User: This site on a DUF559 domain-containing protein from Gammaproteobacteria poses an awkward chemical problem: a greasy patch between a helix and a strand, ringed by acids and interrupted by an exposed arginine. A nanobody has to fill the first without mishandling the charges. Here are the two starting chains, numbered sequentially from the first residue shown.
Target: MTKIYNQKRTKSLRSQLRANMTDPERRLWRYLRKNQLGVKVRRQFGIGRYIVDFYCPAKRLVIEVDGDSHYTEEGMAYDQVRDQYMASLGICVMRFTNQQVMQEMEGVVDVIAAELKK
Starting nanobody: QVQLQESGGGLVQPGGSLRLSCAASGFTFSLYNMGWFRQAPGKEREFVAASDSARGRTNYADSVKGRFTISTDNAKNTVYLQMNSLNSGDTAVYYCAAGGINFIVTKKPENVNYWGQGTQVTVSS

In silico complex, binder last:
């Protein structure tokens, strides 16, 4: 059986990313950590060749905070390939902009909580 | 309290058009995905269309592609469904839906977080 989660090839980068979270990621993590929304959420988690910002194993849900570059044609095409890979594993992906996290945190947490209650 | 209120349903002749509206309150509209499902008598509620706010994309059931257009107005917290070239197979109660990503991916009603009360659309000659 091929290992899918937290593969060795991403270990060093996963550790580096956890040590150097962006400010929006740190702010969102304050609400996701410690099972505050009723389920365990992991940060900078490996799925296949990808490293995702946050992952809830129990609900098979990825949560990502994306910068504006993801809304270019190249960024959106990459995200679609990544989303299709996640979908093949039964994993859904929620995405939020840095601005949404920094300026609309209450709404961001609300919609995440609603998704996790399913 | 979350509320979704549909309007714009009615009786229309085959080939005609209707525009449905759904006004939303009780949540941050721009952060939720909005969509439409429909239910004909004796049938299961089925996916019609959704607007994926994070990706700026729309999704349609095959039976309505090219005829229906979903859109949103964030200033009015309203989602619309423009329905053109209507036929008898479109007769149903249409429900506004709100949720995260799961209902768009699965197209299943059990993955919707919030529902409206429904508005009747009847296509008859």
């Amino acid at each position: 059986m091929t290992k899918i989660y937290n593969q060795k090839r991403t270990k060093s980068l996963r550790s580096q990313l956890r040590a150097n979270m962006t400010d929006p990621e740190r702010r969102l993590w304050r609400y996701l950590r410690k099972n505050q929304l009723g389920v365990k959420v992991r940060r900078q988690f490996g799925i296949g060749r990808y490293i995702v910002d946050f992952y809830c194993p129990a609900k098979r849900l990825v949560i990502e905070v994306d910068g504006d570059s993801h809304y270019t044609e190249e960024g959106m095409a990459y995200d679609q390939v990544r989303d299709q890979y996640m979908a093949s594993l039964g994993i859904c992906v929620m995405r939020f902009t840095n601005q949404q996290v920094m300026q609309e945190m209450e709404g961001v947490v609300d919609v995440i909580a609603a998704e996790l209650k399913k | 309290q979350v509320q979704l209120q549909e309007s714009g349903g009615g009786l229309v002749q085959p080939g005609g058009s209707l525009r449905l509206s759904c006004a939303a309150s009780g949540f941050t509209f721009s952060l939720y995905n909005m969509g439409w499902f429909r239910q004909a008598p004796g049938k299961e509620r089925e996916f019609v269309a959704a607007s994926d706010s994070a990706r700026g994309r729309t999704n349609y059931a095959d039976s309505v592609k090219g005829r229906f257009t979903i859109s949103t107005d964030n200033a009015k917290n309203t989602v619309y469904l423009q329905m053109n070239s209507l036929n008898s197979g479109d007769t149903a109660v249409y429900y506004c839906a709100a949720g995260g990503i799961n209902f768009i991916v699965t197209k299943k009603p059990e993955n919707v977080n919030y529902w409206g009360q429904g508005t009747q659309v009847t296509v008859s000659s």
How does the nanobody sit, and what happens under A54→L with R57→Q?

Model: A caution first: every structure here is a model, and every effect on binding is a structure predictor's judgment of the interface, not a measurement. In the starting pose, L31 in CDR1 fills the greasy patch formed by the target's F96, Q100, G107, V108 and V111, with Y32 beside it on V111. In CDR3, I101 meets V93 and N102 meets C92. CDR2 holds your two positions: A54 lies against the target's R95, and R57 against its M76. R55, between them, puts a second positive charge near R95.

The double substitution is disfavored by the calculation. Neither L54 nor Q57 gets a reliable placement, so there are no new contacts to read. Glutamine lacks arginine's charge, which may matter near so many target acids, but the pair can't be separated.

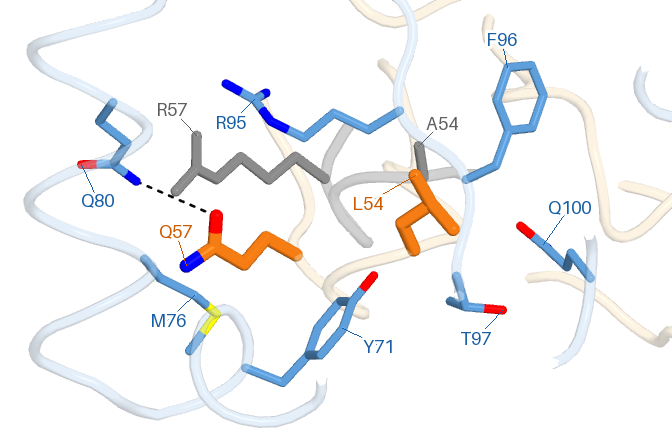
A54→L and R57→Q, with old side chains in gray, new ones in orange and the target's Y71, M76, Q80, R95, F96, T97 and Q100 in blue. In every panel, a dashed line is a polar contact in that particular model; some don't hold up in repeat predictions, and the text doesn't count them.

User: What about I104→L alone, in the middle of CDR3?

Model: I104 has no lasting contact with the target. Even so, the calculation strongly favors leucine, and I104→L joins the current lead. L104 doesn't touch the target either; the visible change is at its neighbor I101, which now reaches the target's M94 and E115. Perhaps the new side chain shape resettles the loop, though the contacts alone don't prove it.

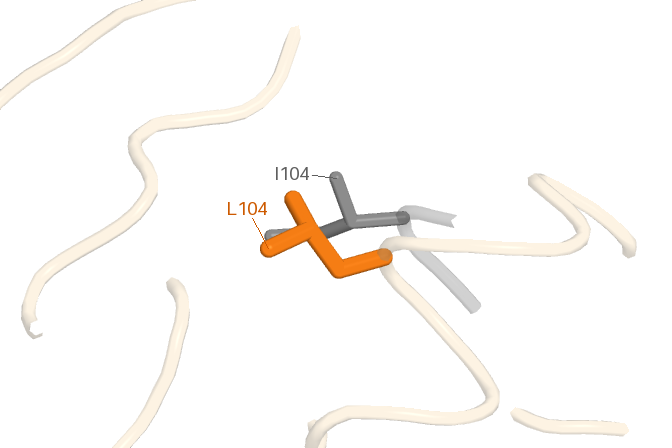
I104→L in CDR3, where no target residue is close enough to be drawn.

User: With L104 in place, try T28→S in CDR1 and R57→M in CDR2.

Model: T28 only grazes the target's E104 and G107, and R57 has no steady partner in this pose. The pair is disfavored, so the current lead stands. S28 gains a hydrogen bond to E104, M57 finds nothing steady, and Y32 loses its hydrogen bond to the target's D110. That lost bond is a possible cost, but the contacts don't settle which substitution is responsible.

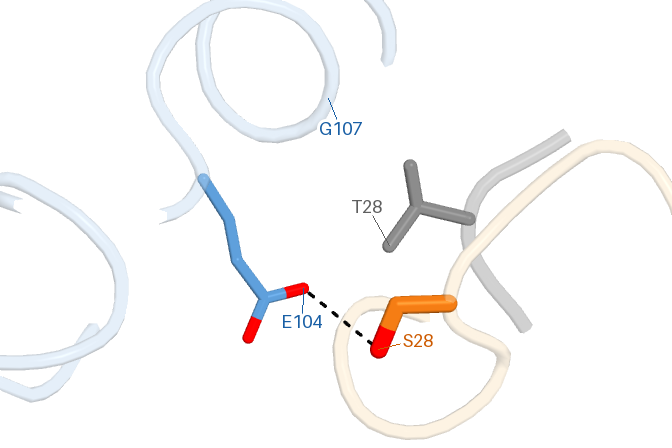
T28→S, with the target's E104 and G107.

User: Next, S30→T in CDR1 together with N102→G in CDR3.

Model: S30 lightly grazes the target's Q100 and E104. N102 does more: its side chain and its backbone both hydrogen-bond to the target's E115, and it packs there too. This design is strongly disfavored and is dropped. The model can't place either new residue with confidence. Glycine has no side chain to offer E115, a likely loss, though S30→T may contribute.

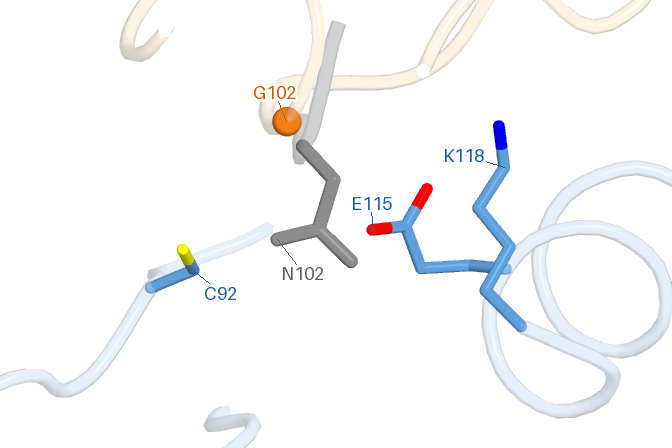
N102→G, with the variant laid onto the earlier design's pose and the target's C92, E115 and K118 shown.

User: Then L31→R and Y32→F, side by side in CDR1?

Model: L31 sits in the greasy patch against the target's F96, Q100, G107 and V108, while Y32 packs on V111 and hydrogen-bonds to D110. The calculation comes down heavily against the change, and the lead keeps both old residues. No dependable contacts remain to describe at either position. A charged arginine is probably a poor replacement for leucine among greasy neighbors, and phenylalanine lacks tyrosine's hydroxyl; the design doesn't say which matters more.

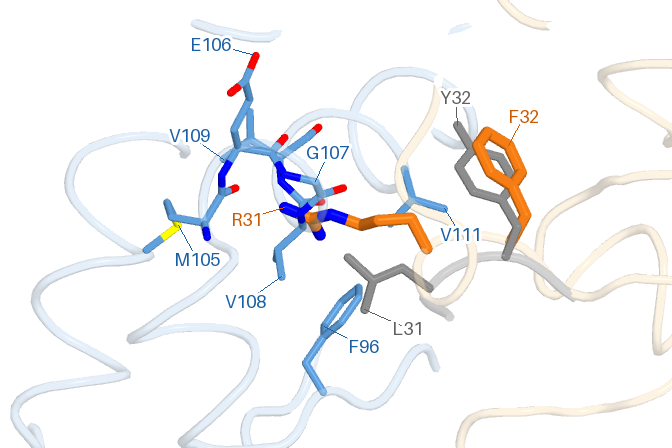
L31→R and Y32→F, with the variant laid onto the earlier design's pose and the target's F96, M105, E106, G107, V108, V109 and V111 shown.

User: Suppose Y32 becomes valine instead, with S30→H next to it.

Model: The starting contacts are the same: Y32 on the target's V111 and bonded to D110, S30 just touching Q100 and E104. Again the result is strongly disfavored, and the lead is unchanged. Neither H30 nor V32 is placed reliably. Valine is greasy but smaller than tyrosine and can't hydrogen-bond through its side chain, so it may leave both roles unfilled, with H30 an untested partner in the loss.

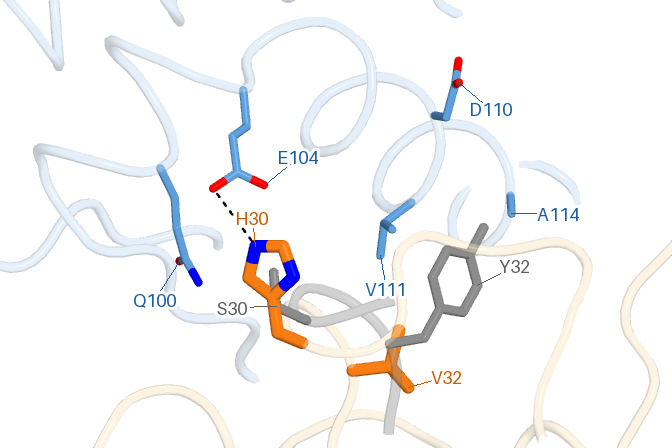
Y32→V and S30→H, with the target's Q100, E104, D110, V111 and A114.

User: Back to CDR3: I101→G with L104→K.

Model: I101 packs on the target's C92, M94 and E115, and its backbone hydrogen-bonds to E115. L104 still touches nothing on the target. The pair is strongly disfavored, so I101 and L104 stay. G101 only skims C92, V93 and M94, K104 makes no steady contact, and the whole pose shifts. R55 picks up a salt bridge with the target's D66, yet that doesn't rescue the prediction. Losing isoleucine's greasy bulk is a plausible cause, with lysine's share unknown.

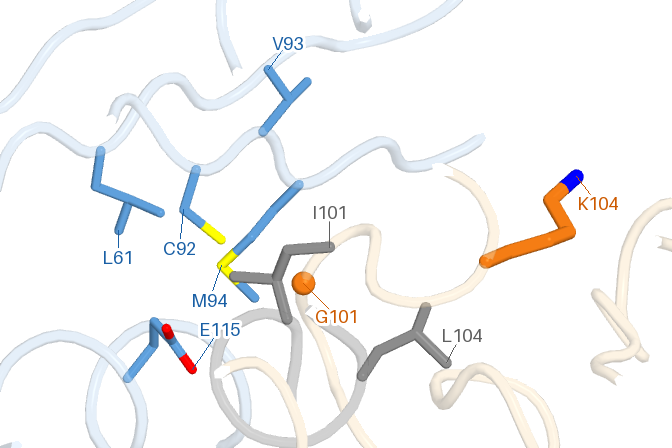
I101→G and L104→K, with the target's L61, C92, V93, M94 and E115.

User: How does Y32→H fare, combined with N113→D at the far end of CDR3?

Model: Y32 has the V111 packing and D110 hydrogen bond described before; N113 merely brushes the target's A114 and K118. This one, too, is strongly disfavored and not carried forward. Neither replacement settles into a trustworthy position. Histidine is aromatic but smaller and more polar than tyrosine, which may suit V111 less well, although N113→D could also be to blame.

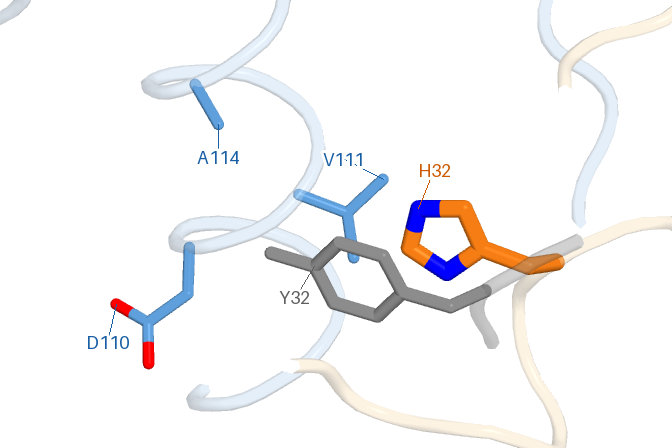
Y32→H, with the target's D110, V111 and A114.

User: And N113→D with I101→G, leaving Y32 alone?

Model: I101 gives up its packing on C92, M94 and E115, while N113 has little to lose. The design is disfavored, less severely than the previous one, and the lead holds. G101 just grazes the strand and E115. D113 forms a salt bridge with the target's K118 but also brings its negative charge near E115. The pose shifts, trading Y32's bond to D110 for a backbone hydrogen bond from S30 to Q100. As in the other I101→G design, missing bulk at 101 is the simplest suspect.

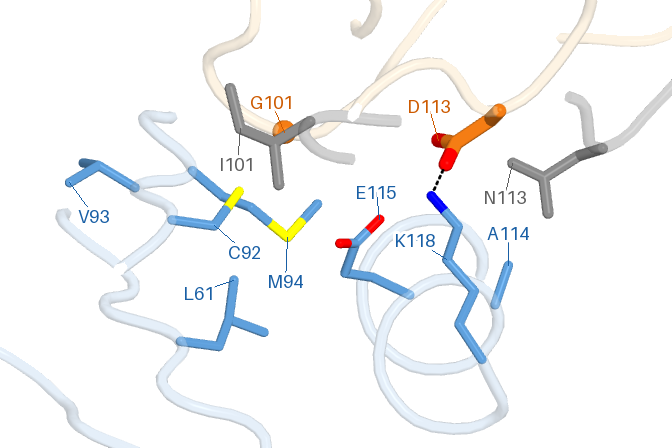
I101→G and N113→D, with the target's L61, C92, V93, M94, A114, E115 and K118.

User: Now a single substitution, L31→F, which stays greasy but adds a ring.

Model: L31 is still packed against the target's F96, Q100, G107 and V108. Phenylalanine is strongly disfavored here, so L31 remains in the current lead. F31 has no confident placement. With nothing else changed, the effect belongs to this position. The patch may simply be too snug for the larger ring, a reading that would also fit the bulky arginine tried earlier.

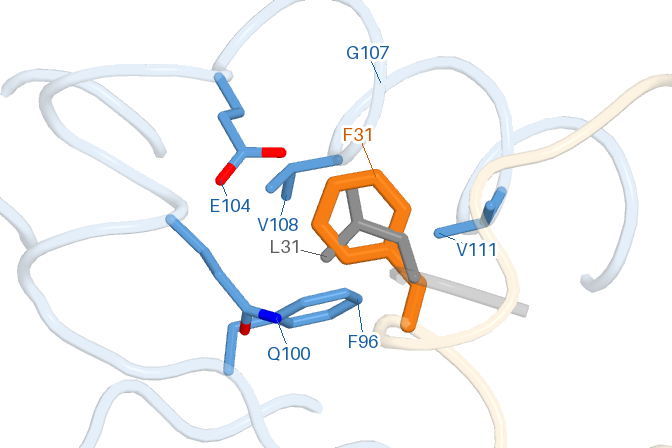
L31→F, with the target's F96, Q100, E104, G107, V108 and V111.

User: Try two small CDR3 changes, G100→A and F103→Y.

Model: G100 barely meets the target's E115, and F103 has no steady target contact. The pair is favored, and both substitutions enter the current lead alongside L104. A100 now packs on E115, while Y103 still contacts nothing on the target. The pose moves: S30's backbone bonds to Q100, and R55 leaves D83 to pack on Y71 and bond to the backbone of R95. Y32 loses its bond to D110, so that bond seems dispensable. Alanine's extra methyl may help, but F103→Y isn't excluded.

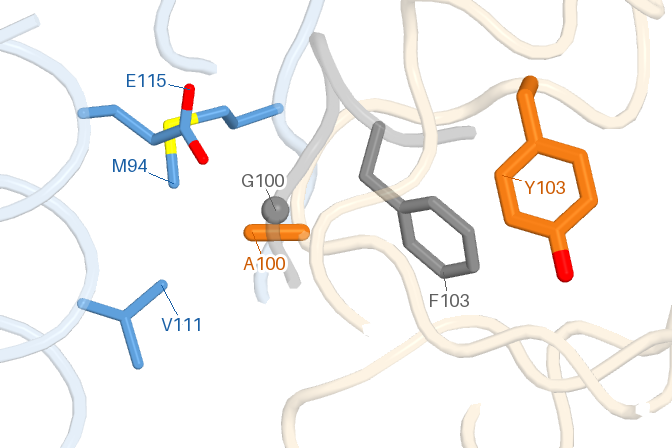
G100→A and F103→Y, with the target's M94, V111 and E115.

User: From that new lead, I101→N plus N113→F.

Model: I101 packs on the target's C92 and E115, and N113 now hydrogen-bonds to E115. The calculation strongly disfavors the swap, and the lead is untouched. Both new side chains lack a confident position. Asparagine is shorter and more polar than isoleucine, and phenylalanine can't replace N113's side chain hydrogen bond. Either could explain the drop.

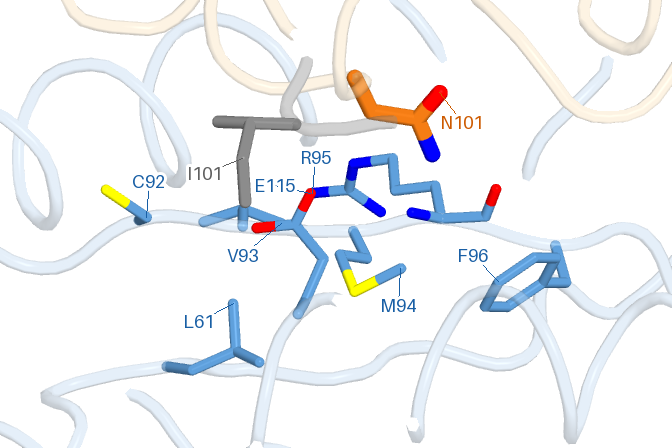
I101→N, with the variant laid onto the earlier design's pose and the target's L61, C92, V93, M94, R95, F96 and E115 shown.

User: What if T28→S returns, this time with R55→G?

Model: T28 scarcely touches the target's E104. R55 looks busy: a salt bridge with D66, packing on Y71, R95 and T97, and a hydrogen bond to the backbone of R95. The design is nevertheless favored, and S28 and G55 are carried forward. Neither new residue has a steady target contact, though A54 now packs on Y71. The contact list alone would not forecast this. One possible reason is relief from holding two arginines close together, R55 and the target's R95.

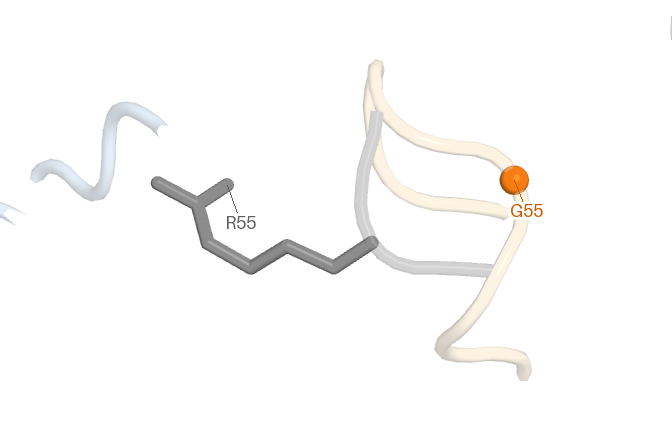
R55→G, with the old binder laid onto the new pose and no target residue close enough to be drawn.

User: Then consider G55→R, restoring the arginine, together with T106→L in CDR3.

Model: G55 touches nothing, and T106 only brushes the target's A87. The combination is strongly disfavored, so G55 and T106 stay. R55 regains its salt bridge with D66 and its packing on Y71 and R95, again with like charges close together. L106 finds no steady contact. A54 leaves Y71, and R57 loses a hydrogen bond to the backbone of H70. Crowding two positive charges fits this result as well, though T106→L clouds it.

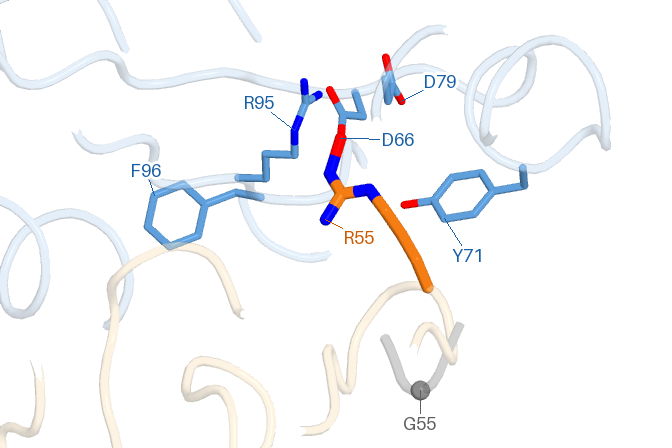
G55→R, with the old binder laid onto the new pose and the target's D66, Y71, D79, R95 and F96 shown.

User: How about N102→S with N113→D?

Model: N102 hydrogen-bonds to the target's D83 and pairs backbone to backbone with V93; N113 bonds to E115. The calculation neither favors nor disfavors the change, so the lead stays as it is. S102 keeps the backbone pairing but not the bond to D83. D113 gains a salt bridge with K118 while sitting near the like-charged E115. That attraction and repulsion may roughly cancel.

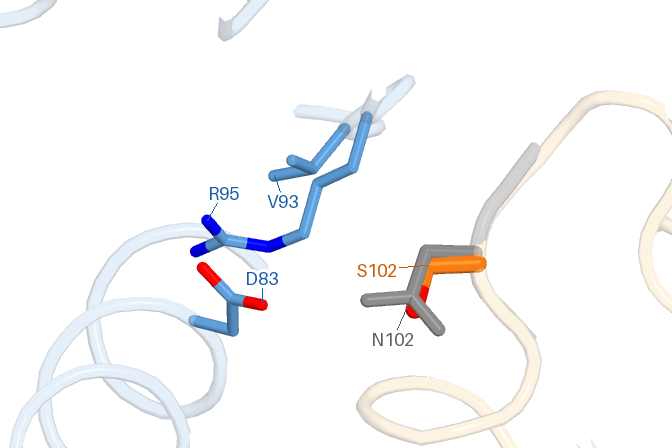
N102→S, with the target's D83, V93 and R95.

User: And A54→L with I101→R?

Model: A54 packs on the target's Y71, I101 on C92 and E115. This design comes out level with the lead, which is therefore kept. L54 packs on Y71 and T97. R101 packs on L61 and C92 and forms a salt bridge with E115. Arginine is charged, but it is long enough to keep some packing and its charge suits E115, which may be why it is tolerated where glycine and asparagine were not.

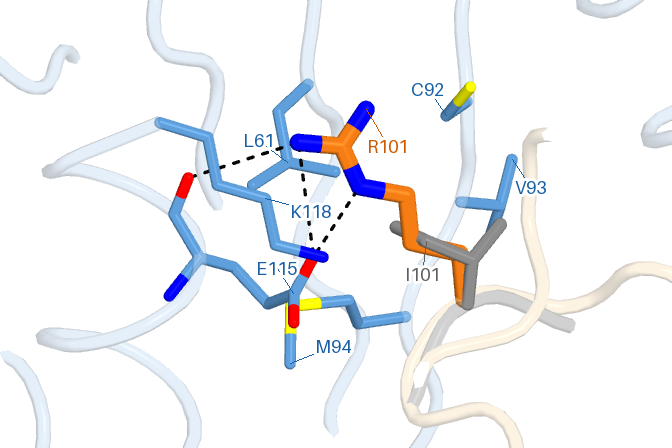
I101→R, with the target's L61, C92, V93, M94, E115 and K118.

User: Which design ends up best, and what does this target want from a binder?

Model: The best is the lead carrying T28→S, R55→G, G100→A, F103→Y and I104→L, strongly favored over the starting nanobody.
Final nanobody: QVQLQESGGGLVQPGGSLRLSCAASGFSFSLYNMGWFRQAPGKEREFVAASDSAGGRTNYADSVKGRFTISTDNAKNTVYLQMNSLNSGDTAVYYCAAGAINYLVTKKPENVNYWGQGTQVTVSS

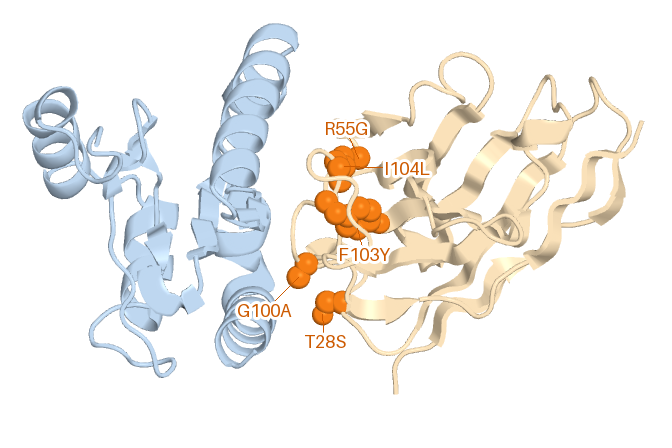
The whole final complex, with the target in pale blue, the binder in pale orange and the side chains that differ from the start as orange spheres.

In CDR1, the predictions favor leucine at 31, snug in the greasy patch; phenylalanine alone is strongly disfavored there. They also favor keeping Y32 against the target's V111: phenylalanine, valine and histidine all fall, though always with a partner substitution.

In CDR2, R57 looks worth keeping. Its replacements fall only in pairs, but in the final model it forms salt bridges with the target's D66 and D79. A second arginine at 55, near the target's R95, is best avoided, while A54 has room to vary.

In CDR3, position 101 needs a side chain with reach: isoleucine, or possibly arginine beside E115, rather than glycine or asparagine. Position 102 seems to accept asparagine or serine, with glycine doubtful. A100 offers a small contact with E115, and N113 a hydrogen bond to it; aspartate at 113 gives mixed results. L104 is the clearest reminder that a residue can matter without touching the target, since that single substitution is strongly favored. The parts played by S28 and Y103 remain unresolved.